# Side-chain preferences of a nanobody against a DUF86 protein

Target, a DUF86 domain-containing protein from Sphingomonadaceae: MTLNRDIDRLELIIELIDHIRRRLTILTEEPFLRDQDEIDLTSFRLLHIGEAAHKLSEDIKARHPTVPWAAIYQMRNVISHDYPAIIPWRIWDTATTKLDELRALCRAELDNLGE

Starting nanobody (VHH): EVQLLESGGGLVQPGGSLRLSCAASGFTISDYHMSWVRQAPGKGPEWVSGIHGKYGVTYYADSVQGRFTISRDNSKNTLYLQMNSLRAEDTAVYYCARDDPTPSQAFSLYIEGESRGQGTLVTVSS

A model of the two together, with the target as the first chain:
């Protein structure tokens, strides 16, 4: 995978995470859990985060072995292929507590490339 | 030590009802998300219903929506599943599960990583 495609994917992951954060800063957990539209929106964003993360080059993934790359892709697959099996509190937990390491690595990889 | 003990299973005719109970010990049930999971013979586990620990928001698989009701009695540290309008396809071993994903199961959005009891058998047969 070439440098330009990794840059686009890193930027997309950050953008999607920031959209999730902005939306969920307004909401608290209980209203989110009762609102299927919010669950669907966050799930859509998680799907595309997982897709972009999966397509990152192996060199990037090898630099960040604490990130559960396979689990992130499995998340994307479940959203795409088995959405009725999704447990809504897991959407909330993932979106609010599990994205920081991924965002930080994307920022670090982009900063490294720009300097 | 975490323990979950399911009870209330049995043989029932189609259209009948059963109430399953899950007595929890070693933890406070309202501190965790709790689920009912079932496993029919020769099939993988299927998440059936769940209840959010703090807020008590309940969820149901499409296959049981409108027929099953999850509830809990926090004073007895007990989870319940009221099953109405039972069908042959509801035949399974039913497990009470605490939501308990491991670090390797980060990003999991469905049934895995739960602590379960031994289960209770529900048989729906005419």
């Amino acid at each position: 995978m070439t440098l330009n495609r990794d840059i686009d994917r890193l930027e997309l992951i950050i953008e999607l995470i920031d959209h999730i954060r902005r939306r969920l800063t307004i909401l608290t957990e209980e209203p989110f859990l009762r609102d299927q539209d919010e669950i669907d929106l966050t799930s859509f964003r998680l799907l595309h985060i997982g897709e972009a993360a999966h397509k990152l080059s192996e060199d990037i993934k090898a630099r960040h072995p604490t990130v559960p790359w396979a689990a992130i892709y499995q998340m994307r697959n479940v959203i795409s292929h088995d959405y009725p099996a999704i447990i809504p509190w897991r959407i909330w937990d993932t979106a609010t507590t599990k994205l920081d390491e991924l965002r930080a690595l994307c920022r670090a990889e982009l900063d490294n490339l720009g300097e | 030590e975490v323990q979950l003990l399911e009870s209330g299973g049995g043989l029932v005719q189609p259209g009948g009802s059963l109430r399953l109970s899950c007595a929890a010990s070693g933890f406070t049930i309202s501190d965790y998300h709790m689920s009912w999971v079932r496993q029919a013979p020769g099939k993988g586990p299927e998440w059936v219903s769940g209840i959010h620990g703090k807020y008590g928001v309940t969820y149901y698989a499409d296959s049981v929506q409108g027929r099953f009701t999850i509830s809990r009695d926090n004073s007895k540290n007990t989870l319940y599943l009221q099953m109405n309008s039972l069908r042959a396809e509801d035949t399974a071993v039913y497990y009470c599960a605490r939501d308990d994903p491991t670090p390797s199961q980060a990003f999991s959005l469905y049934i895995e990583g739960e602590s379960r009891g031994q289960g209770t058998l529900v048989t729906v047969s005419s």

The site was largely helical. The binder's CDR1 and CDR2 faced target Trp89 and the stretch from Glu29 to Arg34, while CDR3 covered a nonpolar surface around target Met75 and made polar contacts with target Arg90. Numbering is sequential along each chain and follows no antibody scheme. Nothing was assayed, and all structures and effects on binding are a model's predictions.

## CDR1 and the hydrophobic residues of CDR3

The swap M34L made the nanobody less likely to bind than the start, according to the model. Both side chains only grazed target Trp89 from CDR1, and CDR3 even gained contacts with target Val78 and Asp82, so the contacts did not explain the decline.

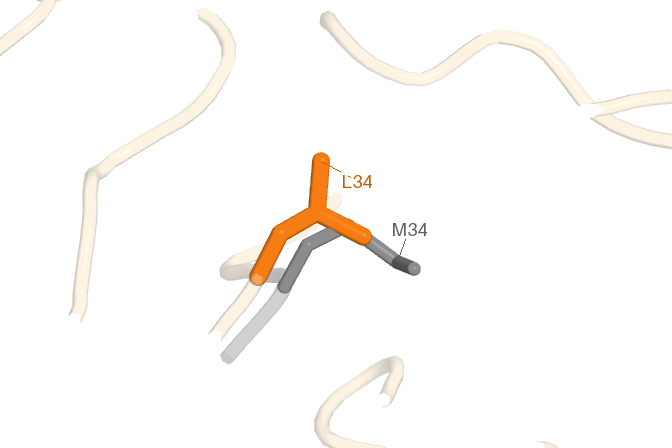
M34L, with the old side chain gray and the new one orange; target residues, blue in the close-ups, are too distant to appear here. Dashes in these pictures mark polar contacts in a single prediction; some don't hold up in repeat predictions, and the text doesn't count them.

With Y59W/F107W, the predicted likelihood of binding stayed about the same. Binder Trp59 kept the tyrosine's packing and its hydrogen bond to the backbone of target Leu33. Binder Trp107 covered much the same patch as phenylalanine, trading target Pro68 for Leu99.

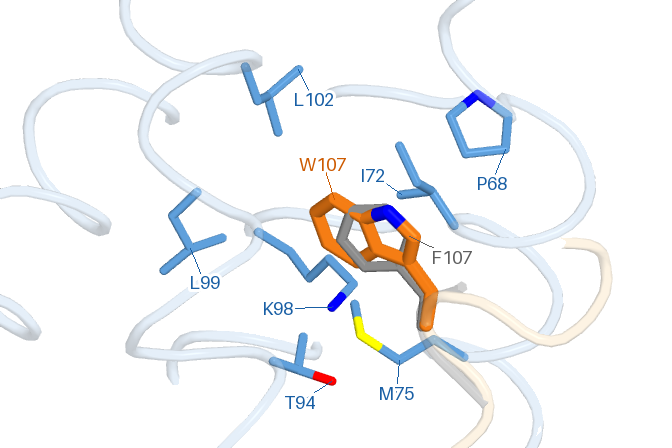
F107W among target Pro68, Ile72, Met75, Thr94, Lys98 and Leu99.

The L109W design was less likely to bind in the model. Binder Leu109 had nestled among target Met75, Ile79, Ile86, Arg90 and Ile91, with a main-chain hydrogen bond to target Ile87. Tryptophan reached target Val78 but lost Ile79 and that bond, suggesting that its bulk displaced the loop.

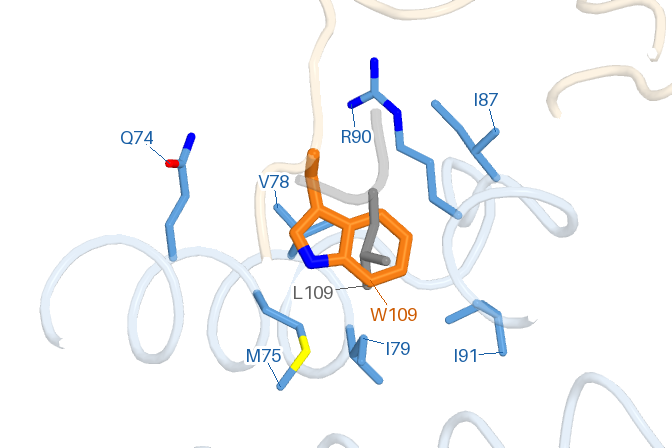
L109W beside target Met75, Val78, Ile79, Ile87 and Arg90.

F107M lowered the modelled likelihood of binding. Methionine still met target Ile72, Met75, Thr94 and Lys98, but no longer Pro68 or Ala71. A flexible chain probably covered this broad patch less well than a flat ring.

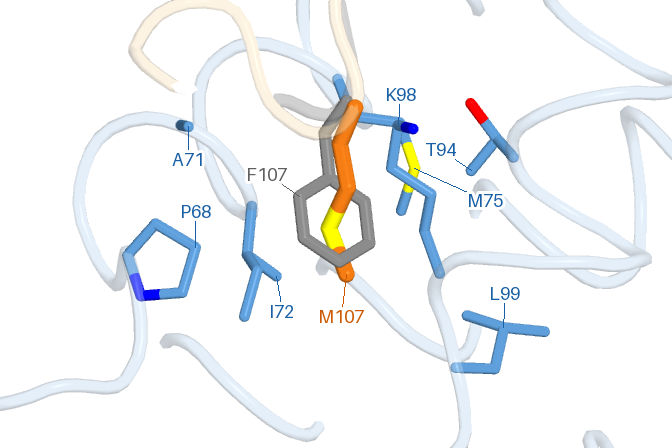
F107M with target Pro68, Ala71, Ile72, Met75, Thr94 and Lys98.

H33N/I111V was more likely to bind, by the model, and became the best design so far, carrying both swaps forward. Binder Asn33 rested against target Trp89 as histidine had, while binder Val111 largely withdrew from target Ile87. In CDR2, Tyr55 gained packing against target Leu33 and a backbone hydrogen bond to target Arg34. That loop may have settled more closely, though neither swap could be credited alone.

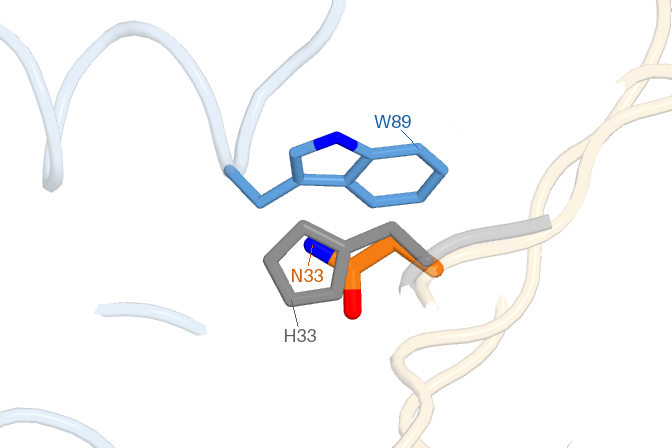
H33N next to target Trp89.

## The CDR2 strand and the Met75 patch

H52S/L109H was predicted to be far less likely to bind than the best design so far. Binder His52 had hydrogen-bonded to target Glu29 and leaned on Leu33 and Trp89; serine lost the bond and scarcely reached the other two. Binder His109 found polar partners in target Arg90 and Thr94 but lost Ile79, Ile86 and the main-chain bond to Ile87. Either swap could have been responsible.

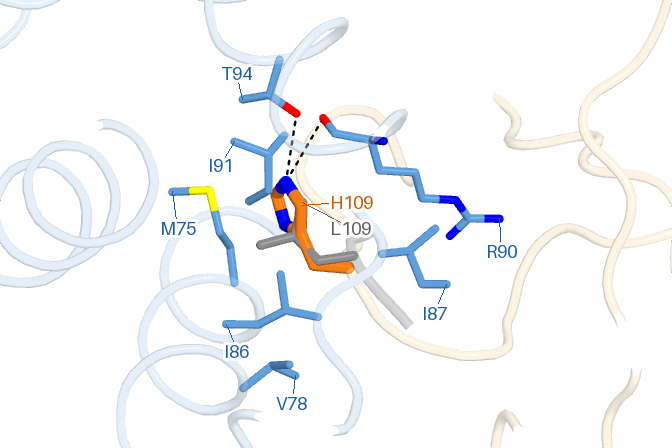
L109H among target Met75, Ile86, Ile87, Arg90, Ile91 and Thr94.

For H52K/F107K, binding was far less likely by the model, which could not place the nanobody reliably. A charge on the mostly nonpolar patch under binder Phe107 may have been costly, but its effect could not be separated from the loss of binder His52.

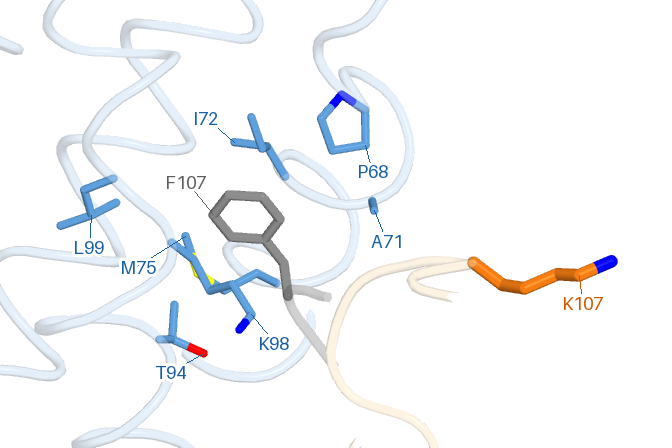
F107K, laid onto the earlier design's pose, near target Ile72, Met75, Thr94 and Lys98.

H52W alone made predicted binding far less likely. No dependable arrangement of the complex emerged, so the new contacts were unknown. Histidine's space between target Glu29, Leu33 and Trp89 plausibly suited a compact ring.

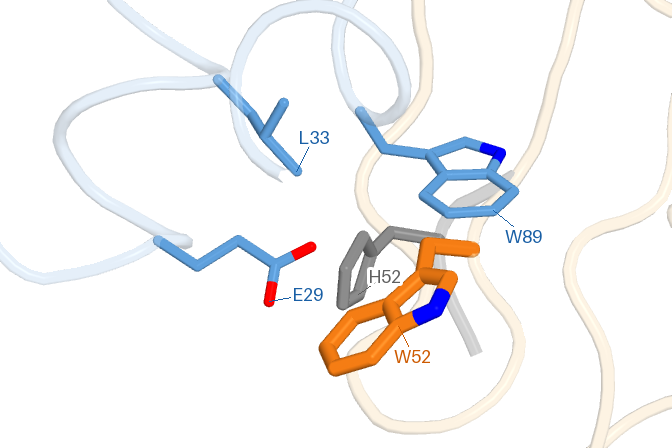
H52W with target Glu29, Leu33 and Trp89.

G50A left the design about as likely to bind in the model and was not kept. The added methyl group in CDR2 met target Trp89, which glycine had only brushed. Binder Tyr55 and Glu112 meanwhile lost contacts with target Leu33 and Arg90, respectively, perhaps offsetting the gain.

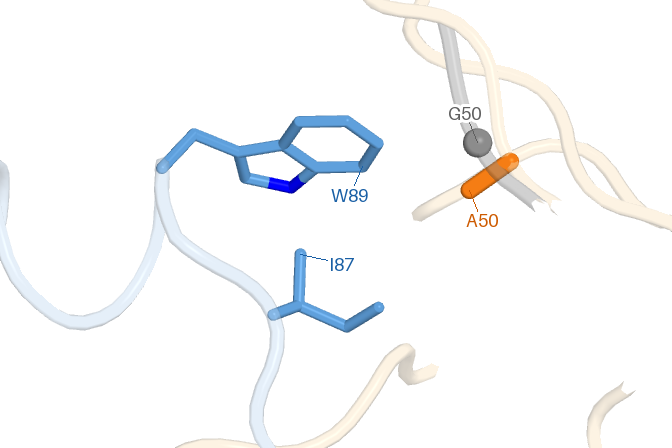
G50A beside target Ile87 and Trp89.

After I51V/F107Y, the computed likelihood of binding was essentially unchanged, and neither swap was retained. Binder position 51 remained marginal to target Trp89. Binder Tyr107 preserved the phenylalanine's packing and added a hydrogen bond to the backbone of target Lys98, with no evident benefit.

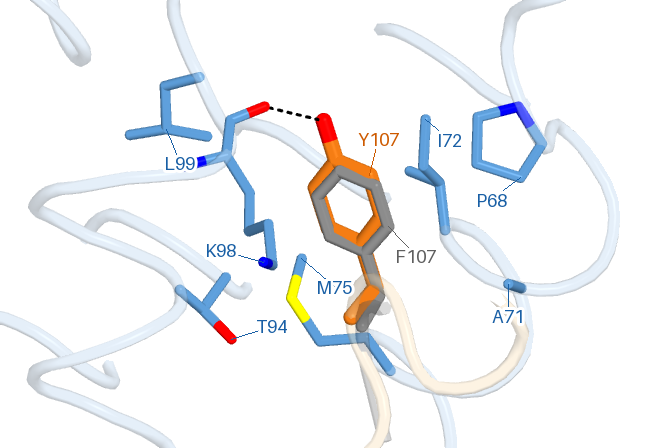
F107Y among target Pro68, Ala71, Ile72, Met75, Thr94 and Lys98.

## Around target Trp89

The model found Y59V less likely to bind. Valine still touched target Pro88 and Trp89 but lost both the packing and the hydrogen bond at target Leu33, and binder Tyr55 lost its contacts with target Leu33 and Arg34. A long aromatic side chain seemed necessary to bridge these parts of the site.

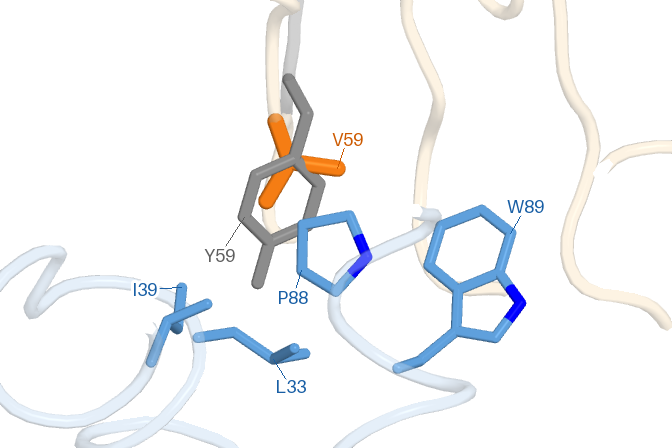
Y59V with target Leu33, Ile39, Pro88 and Trp89.

N33V/F107R gave a design far less likely to bind, by the model, and its position on the target was uncertain. It replaced a polar neighbour of target Trp89 and put a positive charge where a ring had lain against target Met75 and Lys98. The share of each swap remained unresolved.

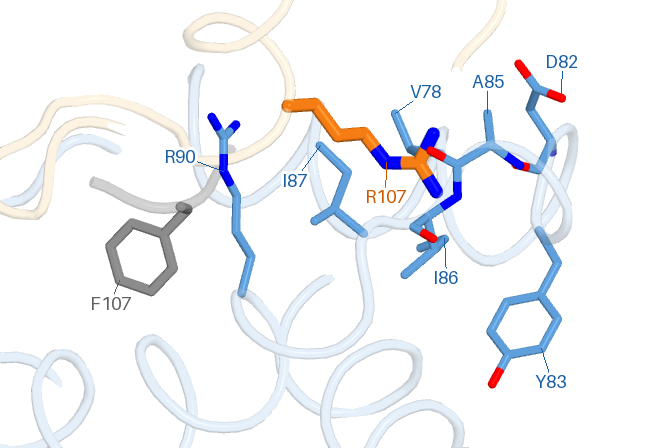
F107R, laid onto the earlier design's pose, with target Val78, Asp82, Tyr83, Ile86 and Arg90.

With N33L/S35E, predicted binding became far less likely, and no trustworthy complex was obtained. Binder Asn33 had contacted target Trp89, with binder Ser35 at its fringe. Added bulk or a poorly solvated carboxylate might have disturbed this part of CDR1.

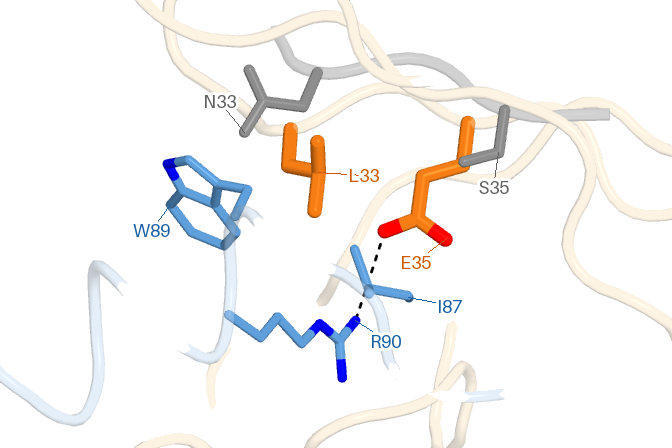
N33L/S35E near target Ile87, Trp89 and Arg90.

Y59W on its own was about as likely to bind as the best design so far, in the model, and was not adopted. Unlike valine, tryptophan spanned target Leu33, Pro88 and Trp89 and kept the hydrogen bond, supporting a preference for a large ring bearing a donor.

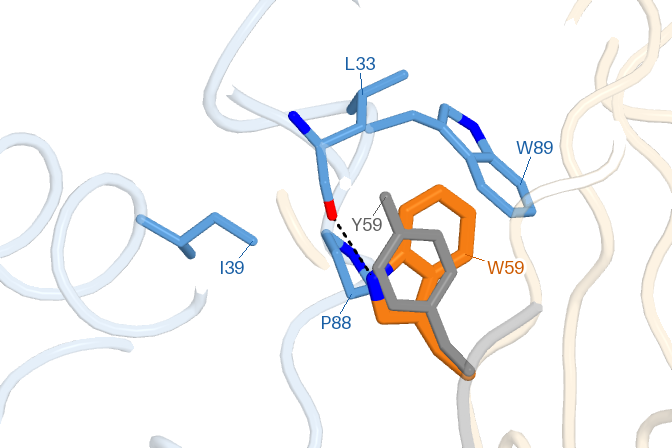
Y59W beside target Leu33, Ile39, Pro88 and Trp89.

## The aliphatic contacts of CDR3 and CDR2

L109K made binding less likely, as modelled. Lysine gave up the leucine's contacts and touched only target Val78, which binder Tyr110 no longer met. As with tryptophan and histidine, the main-chain bond to target Ile87 disappeared, suggesting that both the shape and the nonpolar character of leucine mattered.

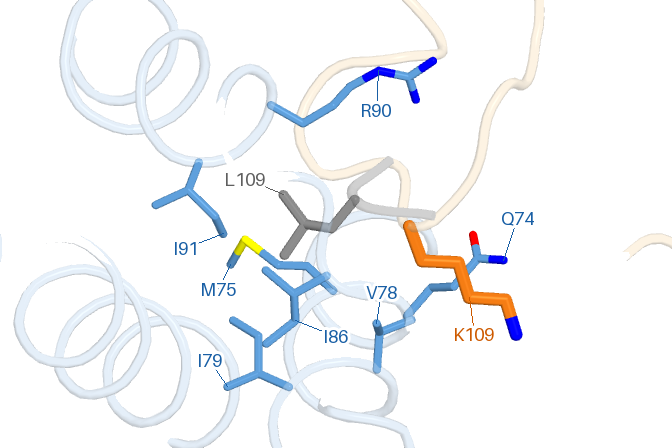
L109K with target Met75, Val78, Ile79, Ile86 and Ile91.

The V57Y design was far less likely to bind by prediction. Binder Val57 had sat against target Leu33 and Arg34. Tyrosine kept Arg34 and hydrogen-bonded to target Glu30, but lost its packing against Leu33, as did binder Tyr55 and Tyr59. The larger side chain may have wedged CDR2 away from that leucine.

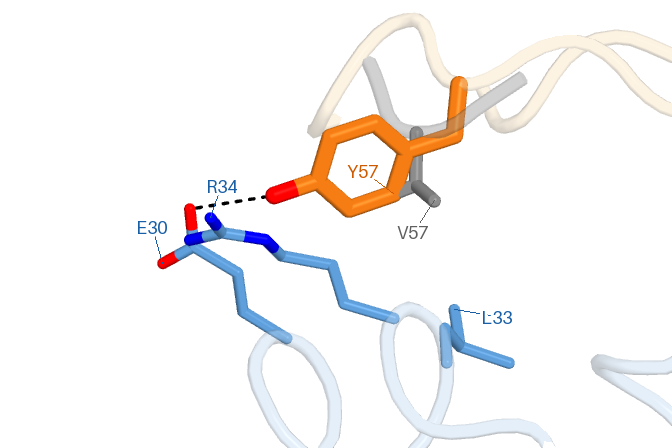
V57Y near target Glu30, Leu33 and Arg34.

## CDR3 beside target Ile87 and Arg90

Y110G raised the predicted likelihood of binding and was carried forward. In the preceding best design, binder Tyr110 had hydrogen-bonded to target Gln74 and lain against Val78 and Ala85. Glycine kept only the bond from its backbone to target Arg90, and binder His52 also lost its bond to target Glu29. These losses did not explain the improvement, although a more flexible backbone may have eased strain in CDR3.

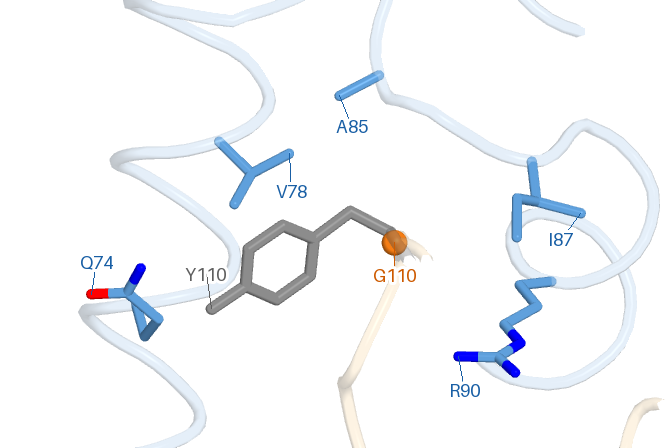
Y110G with target Gln74, Val78, Ala85, Ile87 and Arg90.

Adding E114L made the nanobody more likely to bind, by the model, and the swap was kept. Binder Glu114 had made no lasting contact with the target, whereas leucine settled against target Ile87. Exchanging a charge for a hydrocarbon probably helped shield this isoleucine, which the binder's framework Trp47 also touched.

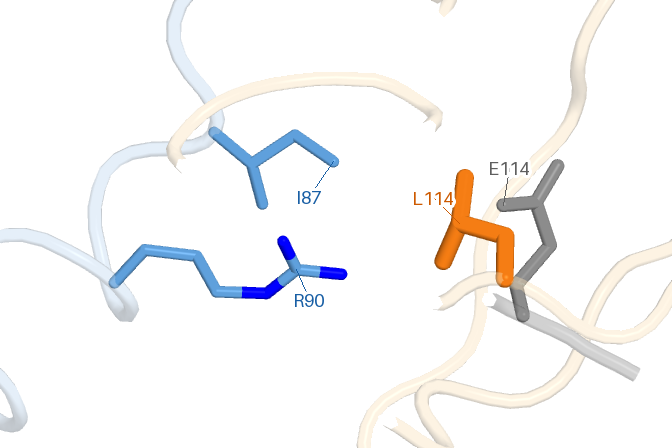
E114L beside target Ile87 and Arg90.

## The whole interface

The best design overall carried H33N/Y110G/I111V/E114L. By the model, it was far more likely to bind than the start, and its interface was predicted with confidence.

Final sequence: EVQLLESGGGLVQPGGSLRLSCAASGFTISDYNMSWVRQAPGKGPEWVSGIHGKYGVTYYADSVQGRFTISRDNSKNTLYLQMNSLRAEDTAVYYCARDDPTPSQAFSLGVEGLSRGQGTLVTVSS

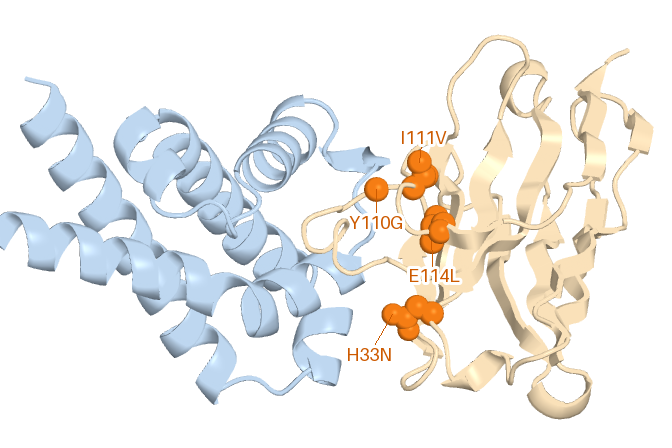
The final complex, with the target pale blue, the binder pale orange and the side chains that differ from the start as orange spheres.

In CDR3, the predictions favored an aromatic ring at 107 over target Ile72 and Met75, leucine at 109 among target Ile79, Ile86 and Ile91, and leucine at 114 against target Ile87. Target Arg90 was held by a salt bridge from binder Asp99 and by the loop's backbone, including position 110, where glycine was preferred to tyrosine.

Around target Leu33 and Trp89, they favored histidine at binder position 52, a compact valine at 57, and tyrosine or tryptophan at 59. Binder Asn33 and Val111 were supported only as a pair.

The predictions argued against extra bulk at binder positions 52, 57 and 109, loss of the ring at 59 or 107, and charge at 109. Charges at 35, 52 and 107 were also suspect, though seen only in paired swaps. On the whole, they favored preserving close nonpolar packing over adding side-chain hydrogen bonds.